# Side-chain edits in a minibinder against a bacterial Fe2OG dioxygenase domain-containing protein

The target was a bacterial Fe2OG dioxygenase domain-containing protein.

Target sequence: MDPRQASLFDDPAPGPPGFAYRPEVIDRDDEAALAEALAKLDLRAFEMRGYVAQRRVASFGRRYEGAGPGLEDGPPIPDFLLALRRKAATFAGLTPDELVHALINEYPPGAPIGWHRDRPAFGRVVGFSLLSPCVMRFRRPREARWERRSLTLEPRSAYGLAGEARSVWEHSIPPVAALRYSITFRTLA

Starting binder: DEDDEEDEELKYLIRFLAQLLDLEDDDDDEPSNDGEDRVREMLKDFTKKEIKEGMKNLEDFEF

Folding the sequences together gives this model.
């Protein structure tokens, strides 16, 4: 066996099965234009009795109505995101029309998102990470212990959750060091 | 019926608050529900109106 040909087999994927990652899918000028447009959105933080999320969000298209399992029609996905939605569809092998939901997350410095799985009414997730890097952590239970994976999401990268990465593994992001945006698109389940 | 749907909304709120308050401890090697249990105890001090408002105010605060 030629060792040079074995390089495809040497590095296990850093994310769980069904996770996909590609750096540098957005150029710096497009990143700057996106960040400027995102900063103008009516981004809102969750709050309840003085407990306030550091992340701020806006959602578009089909979206959850509160904490319940049902979907509603929110405002349409803004025009400035439509080229990115097409790029997301190409990355995931989908059509743009299958990506019915867009979600913006703004992470100011120090903001995290704790361990969770995305709720079940959506299927595939395709995201873009902008401005600053973050560590994305994954975990799943396995034989009474956690199995863990992690990687750095670089700015201007795309990532995808399908299969086990979407439905079995939880994910989280520890506090970011600097302002980060994510833009995620979702199919129906 | 309607009680089942409200139970799912409450479950999601509890998980959301556990992650918001950083109560899902990542230090243990063993999975647990300790963070969610701490949120359930905390919510005993909330009125039903406050809990329903929290559930309505949740948007897609996912990844």
């Amino acid at each position: 066996m030629d060792p040079r040909q074995a390089s495809l087999f040497d590095d296990p994927a850093p994310g769980p099965p069904g996770f996909a990652y590609r750096p540098e899918v957005i150029d710096r000028d497009d990143e700057a234009a996106l960040a400027e447009a995102l900063a103008k959105l009516d981004l809102r933080a969750f709050e309840m009795r003085g407990y306030v999320a550091q992340r701020r969000v806006a959602s578009f298209g089909r979206r959850y109505e509160g904490a319940g399992p049902g979907l509603e029609d929110g405002p349409p996905i803004p025009d400035f995101l439509l080229a990115l939605r097409r790029k997301a569809a190409t990355f995931a092998g989908l059509t743009p029309d299958e990506l019915v939901h867009a979600l913006i997350n703004e992470y100011p410095p120090g903001a995290p998102i704790g361990w969770h799985r995305d709720r079940p009414a959506f299927g595939r997730v395709v995201g873009f990470s902008l401005l600053s890097p973050c560590v994305m952590r994954f975990r799943r239970p396995r034989e009474a212990r956690w199995e863990r994976r992690s990687l750095t999401l670089e700015p201007r990268s795309a990532y995808g959750l399908a299969g086990e990465a979407r439905s079995v593994w939880e994910h989280s992001i520890p506090p970011v060091a600097a302002l980060r945006y994510s833009i995620t698109f979702r199919t129906l389940a | 019926d309607e009680d089942d749907e409200e139970d799912e909304e409450l479950k999601y709120l509890i998980r959301f608050l556990a992650q918001l308050l950083d109560l899902e401890d990542d230090d243990d090697d063993e999975p647990s529900n300790d963070g969610e249990d701490r949120v359930r105890e905390m919510l005993k001090d909330f009125t039903k109106k406050e809990i329903k408002e929290g559930m309505k105010n949740l948007e897609d605060f996912e990844f």

All structures and binding effects described here were predicted by computation, and none was measured.

1. The first variant was E9D+D45N+E59Q. In the starting binder, the first parent, E9 lay against target A67 and G68, D45 hydrogen-bonded through its backbone to target R49, and E59 grazed target R119. Predicted binding was essentially unchanged, and the parent was kept. D9 lost a hydrogen bond to target G68, N45 preserved the backbone bond, and Q59 reached target E65 and E72. None of the original charges appeared essential.

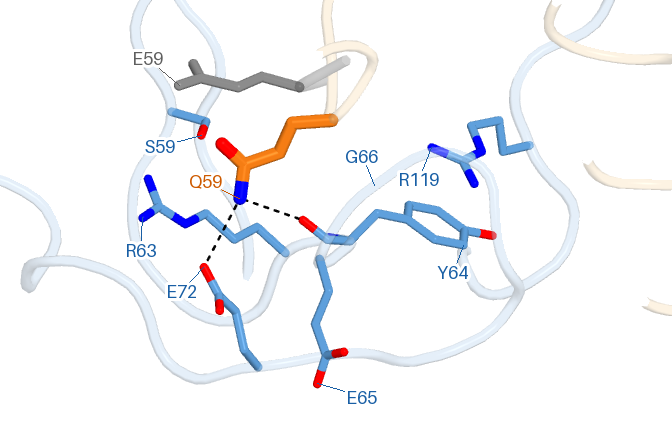
E59Q near target E65, E72 and R119, with the old side chain gray, the new one orange and target residues blue. These views use one predicted model apiece and draw its polar contacts as dashes; the text follows the consensus of the predictions, so the two can differ.

2. In E5D+E9G+F61H, E5 had no lasting target contact, E9 leaned on target A67 and G68, and F61 rested against target A45, F46 and V57. The variant ranked higher and became the parent. D5 met target P69, while G9 gave up most contact. H61 retained the ring's packing and added a hydrogen bond to the backbone of target F46. Histidine plausibly suits a site offering both nonpolar surface and an exposed backbone, although its contribution was not isolated.

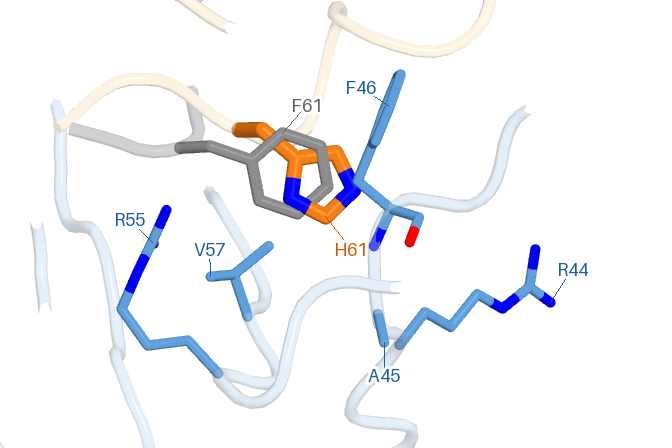
F61H beside target A45, F46 and V57.

3. D29N+K56P+L58H altered D29, which bonded to the backbone of target W146 and paired with target R148; K56, which brushed target G66; and L58, which packed against target F46, G66 and A67. Predicted affinity fell sharply, and the edits were dropped. N29 lost the salt bridge. P56 now touched target F46, whereas H58 turned toward target Y64, A67 and R119, and binder H61 lost target F46 and V57. A polar ring and a helix-breaking proline may have disrupted this hydrophobic cluster.

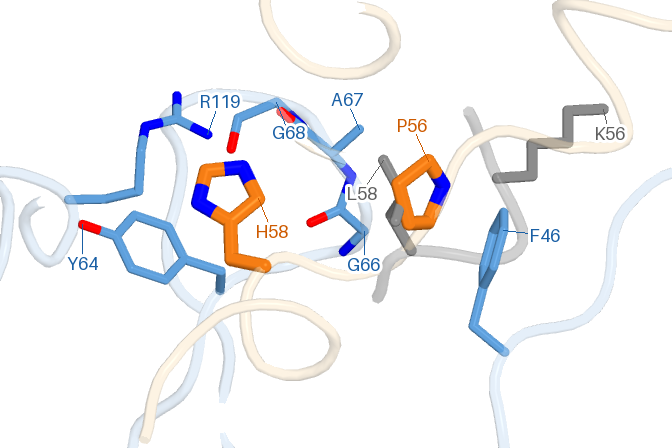
L58H and K56P near target F46, Y64, A67 and R119, with the old binder laid onto the new pose.

4. F63N replaced the terminal phenylalanine, which contacted target I113 and H116 and bonded through its backbone to target R186. The variant ranked level with the parent and was not retained. N63 hydrogen-bonded to target D118, Y159 and H171, suggesting that polar contacts could compensate for the lost ring.

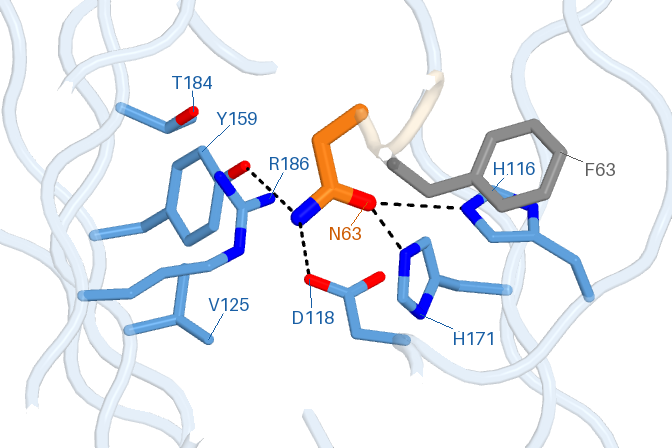
F63N among target H116, D118, Y159 and H171, with the old binder laid onto the new pose.

5. P31Y+L43M+M55L changed P31, seated on target P141, R145 and W146; L43, at the edge of target M48; and M55, packed and backbone-bonded to target A67. The combination was predicted to destabilize the complex and was discarded. L55 kept the methionine's contacts and M43 made no persistent ones, but Y31 held only target W146. Proline may fit this surface better than a bulky ring.

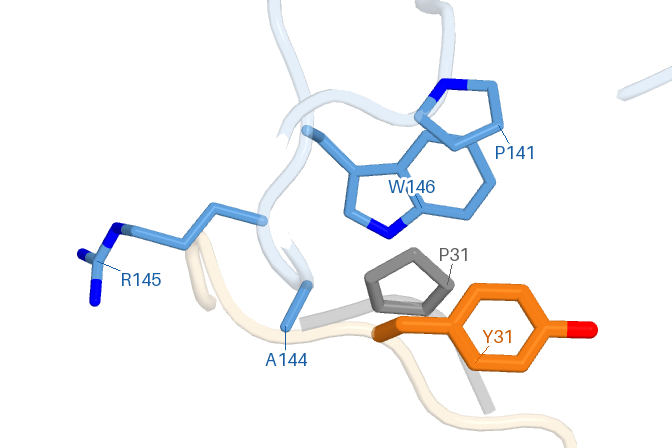
P31Y beside target P141, R145 and W146.

6. Before D28E+E30R+K56R, the backbone of D28 bonded to target R148, while E30 only skimmed target A144 and W146, and K56 target G66. The ranking hardly moved, so the parent stayed. E28 kept the backbone bond, R56 remained peripheral, and R30 approached the like-charged target R145 at no evident net cost.

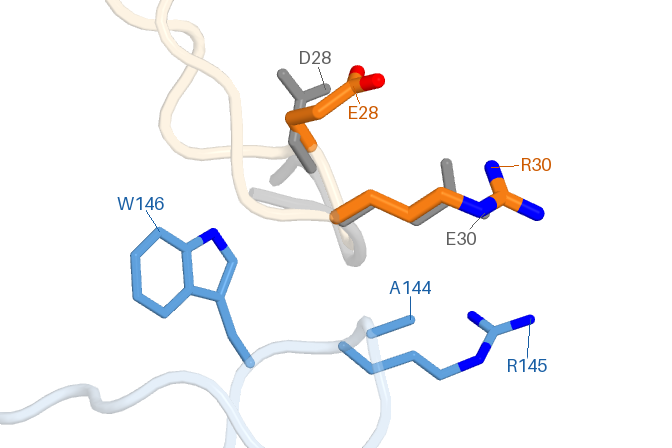
D28E and E30R near target A144, R145 and W146.

7. G9M+D45Q+G54I enlarged three residues with marginal contacts: G9 near target A67 and G68, D45 near target R49, and G54 near target F46 and M48. Predicted affinity stayed about the same, and the parent stood. M9 and I54 packed against those neighbours, and Q45 bonded through its backbone to target R49. However, binder L13, M42 and E50 lost packing on target M48, Y51 and R49, respectively, perhaps cancelling the gains.

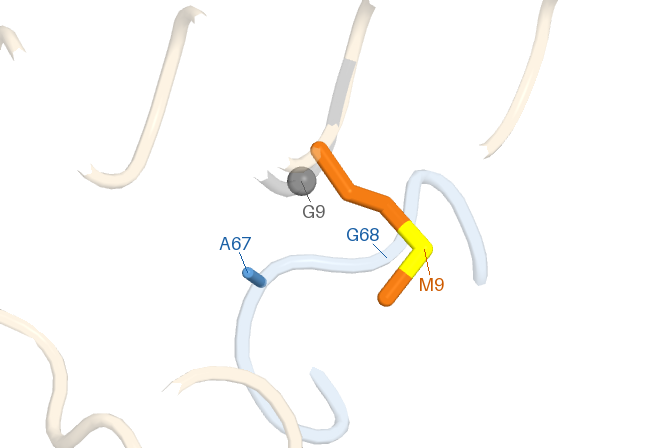
G9M beside target A67 and G68.

8. F16M+D45E+F46Q involved binder F16, which lay on target F46; D45, close to target R49; and binder F46, which covered target M48, R49 and Y51. This variant ranked far worse and was set aside. It could not be placed reliably on the target, so no new contacts could be assigned. Since position 45 had tolerated other residues, removing both aromatic rings from a largely nonpolar patch was the likelier cause.

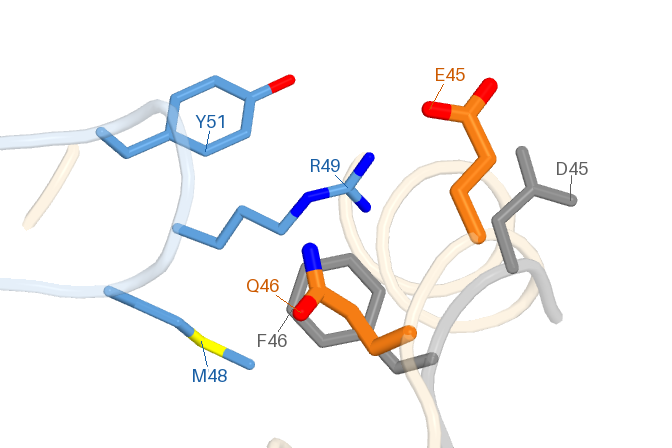
Binder F46Q and D45E with target M48, R49 and Y51.

9. In E8A+L20Q+F63L, E8 scarcely reached target A67, L20 packed on target F46 and A53, and F63 lay against target I113 and H116. Predicted binding was reduced, leaving the parent in place. A8 made no steady contact, Q20 shifted to target Y51 and R55, and L63 moved to target M136, H171 and I173. With binder H61 also losing its packing on target F46, thinner cover of that ring was a possible explanation.

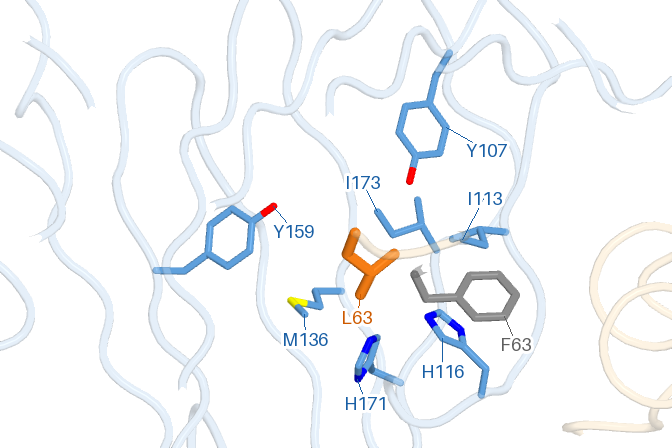
F63L near target H116, M136, H171 and I173, with the old binder laid onto the new pose.

10. E59G+E62L+F63N remodelled the tail. E59 had touched the acidic target E65, E62 had bonded to the backbone of target R119 while close to the acidic target D118, and F63 had contacted target I113, H116 and R186. The edits were predicted to stabilize the complex and were carried forward. The backbone of G59 bonded to target R119, L62 packed against target H116, and N63 settled on target L103 and R186. Because F63N alone had been neutral, relief of charge repulsion or a refitting of the whole tail probably mattered.

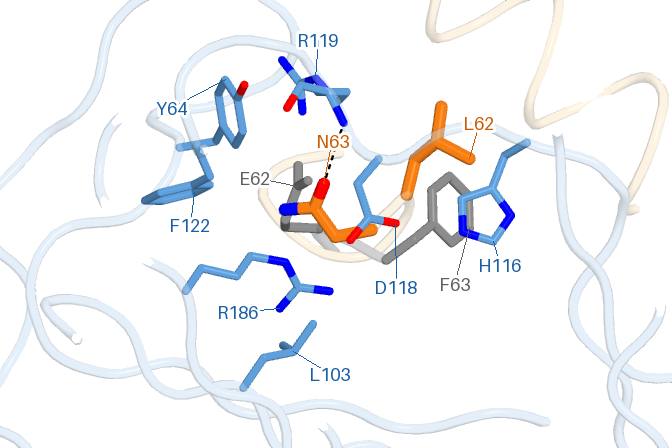
F63N and E62L among target L103, H116, D118, R119 and R186.

11. L13N+D26E+L62I replaced L13, on target F46 and M48; D26, which hydrogen-bonded to target W115 and R148 and paired with target R137; and L62, on target H116. The variant ranked much lower, and the parent remained. N13 moved to target A67, I62 moved to target Y64 and R119, and E26 kept only the salt bridge. Binder F16 and L17 also lost target F46 and M48, respectively. Both the polar residue in the hydrophobic patch and the longer acid could have contributed.

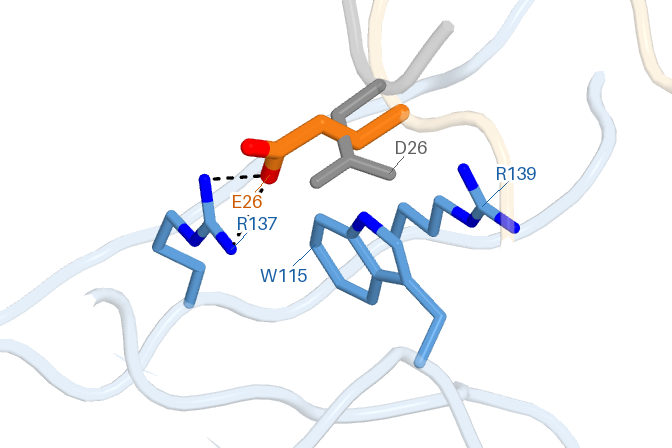
D26E beside target W115, R137 and R139.

12. D28S changed a loop residue whose backbone bonded to target R148. Predicted affinity rose, making this the new parent. S28 kept the same bond, while binder M42 regained target Y51 and binder L17 lost target M48. These contacts did not clearly explain the gain.

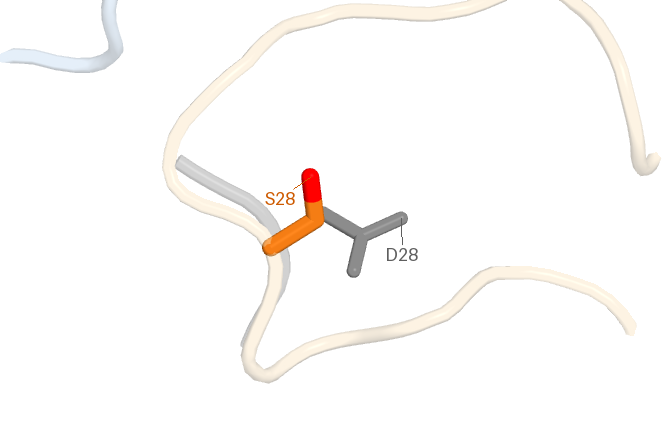
D28S, with no target residue close enough to be drawn.

13. P31E substituted the proline resting on target R145 and W146. It ranked worse and was not kept. E31 touched only target W146 and formed no salt bridge with target R145, while binder E24 lost its pairing with target R139. Together with the P31Y variant, this suggested that proline's compact, rigid ring helped position the loop.

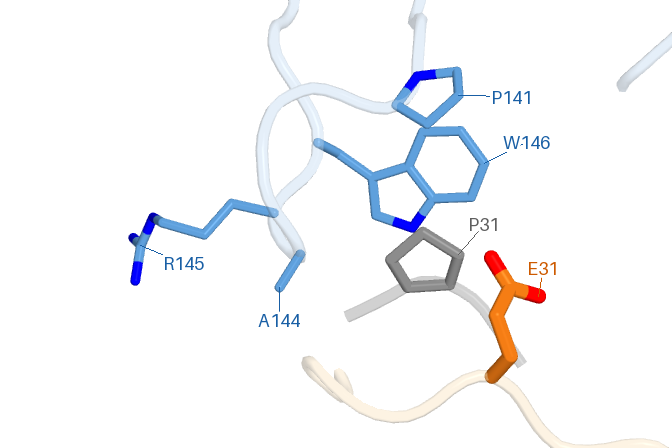
P31E beside target P141, R145 and W146.

14. In D26P+D45S+M55I, D26 engaged target W115, R137 and R148, the backbone of D45 bonded to target R49, and M55 lay on target A67. Predicted binding was greatly reduced, so the parent was retained. P26 kept only the backbone bond to target R148, S45 loosened from target R49, and I55 kept its backbone bond but lost its packing. As with D26E, the bond to target W115 disappeared, consistent with a preference for aspartate, though neither edit was tested alone.

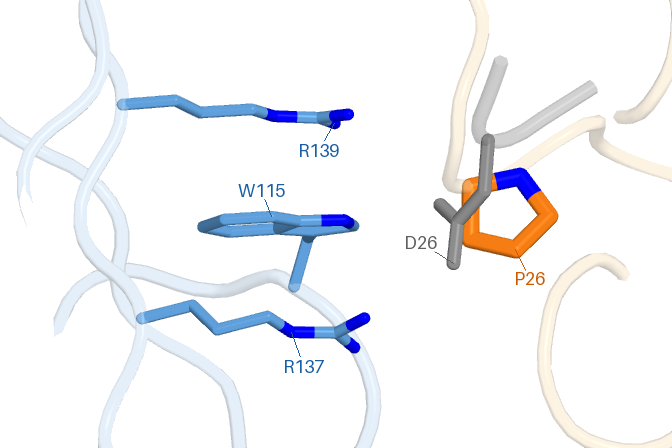
D26P beside target W115, R137 and R139.

15. L21F+F46L+I51F altered L21, on target Y51; binder F46, on target M48 and R49; and I51, just within reach of target M48. Predicted affinity dropped steeply, and the edits were abandoned. F21 spread across target F46, Y51, V52 and A53, L46 kept the phenylalanine's partners, and F51 stayed marginal. Binder L13 and Q19 lost target F46 and G114, respectively. The added bulk may have displaced the first helix, but the contacts did not settle the cause.

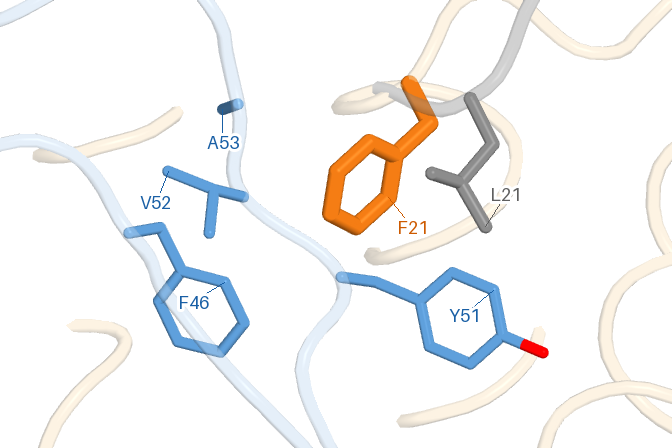
L21F near target F46, Y51, V52 and A53, with the old binder laid onto the new pose.

The best design was variant 12, carrying E5D+E9G+D28S+E59G+F61H+E62L+F63N. It ranked far above the starting binder, and its interface was predicted with confidence.

Final binder: DEDDDEDEGLKYLIRFLAQLLDLEDDDSDEPSNDGEDRVREMLKDFTKKEIKEGMKNLGDHLN

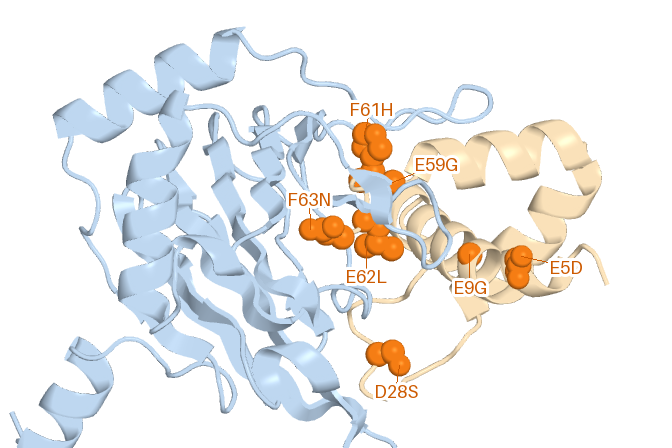
The final complex, with the target pale blue, the binder pale orange and side chains that differ from the start as orange spheres.

The predictions favored hydrophobic cover of the target surface from F46 to A53, supplied by binder L13, F16, L20, L21, F46 and L58. Against the basic patch of target R137, R139 and R145, they favored binder acids at 24, 26 and 29, with aspartate at 26 also bonding to target W115. Serine at 28 and proline at 31 suited the same loop. In the tail, the preferred combination was glycine at 59, histidine at 61, leucine at 62 and asparagine at 63, with no acid at 62 beside target D118.

The predictions argued against replacing D26 or P31, placing polar residues at 13, 20 or 58, and removing the binder's aromatic rings at 16 and 46, although only the P31 effect was isolated. Extra bulk and additional contacts did not in themselves improve predicted binding.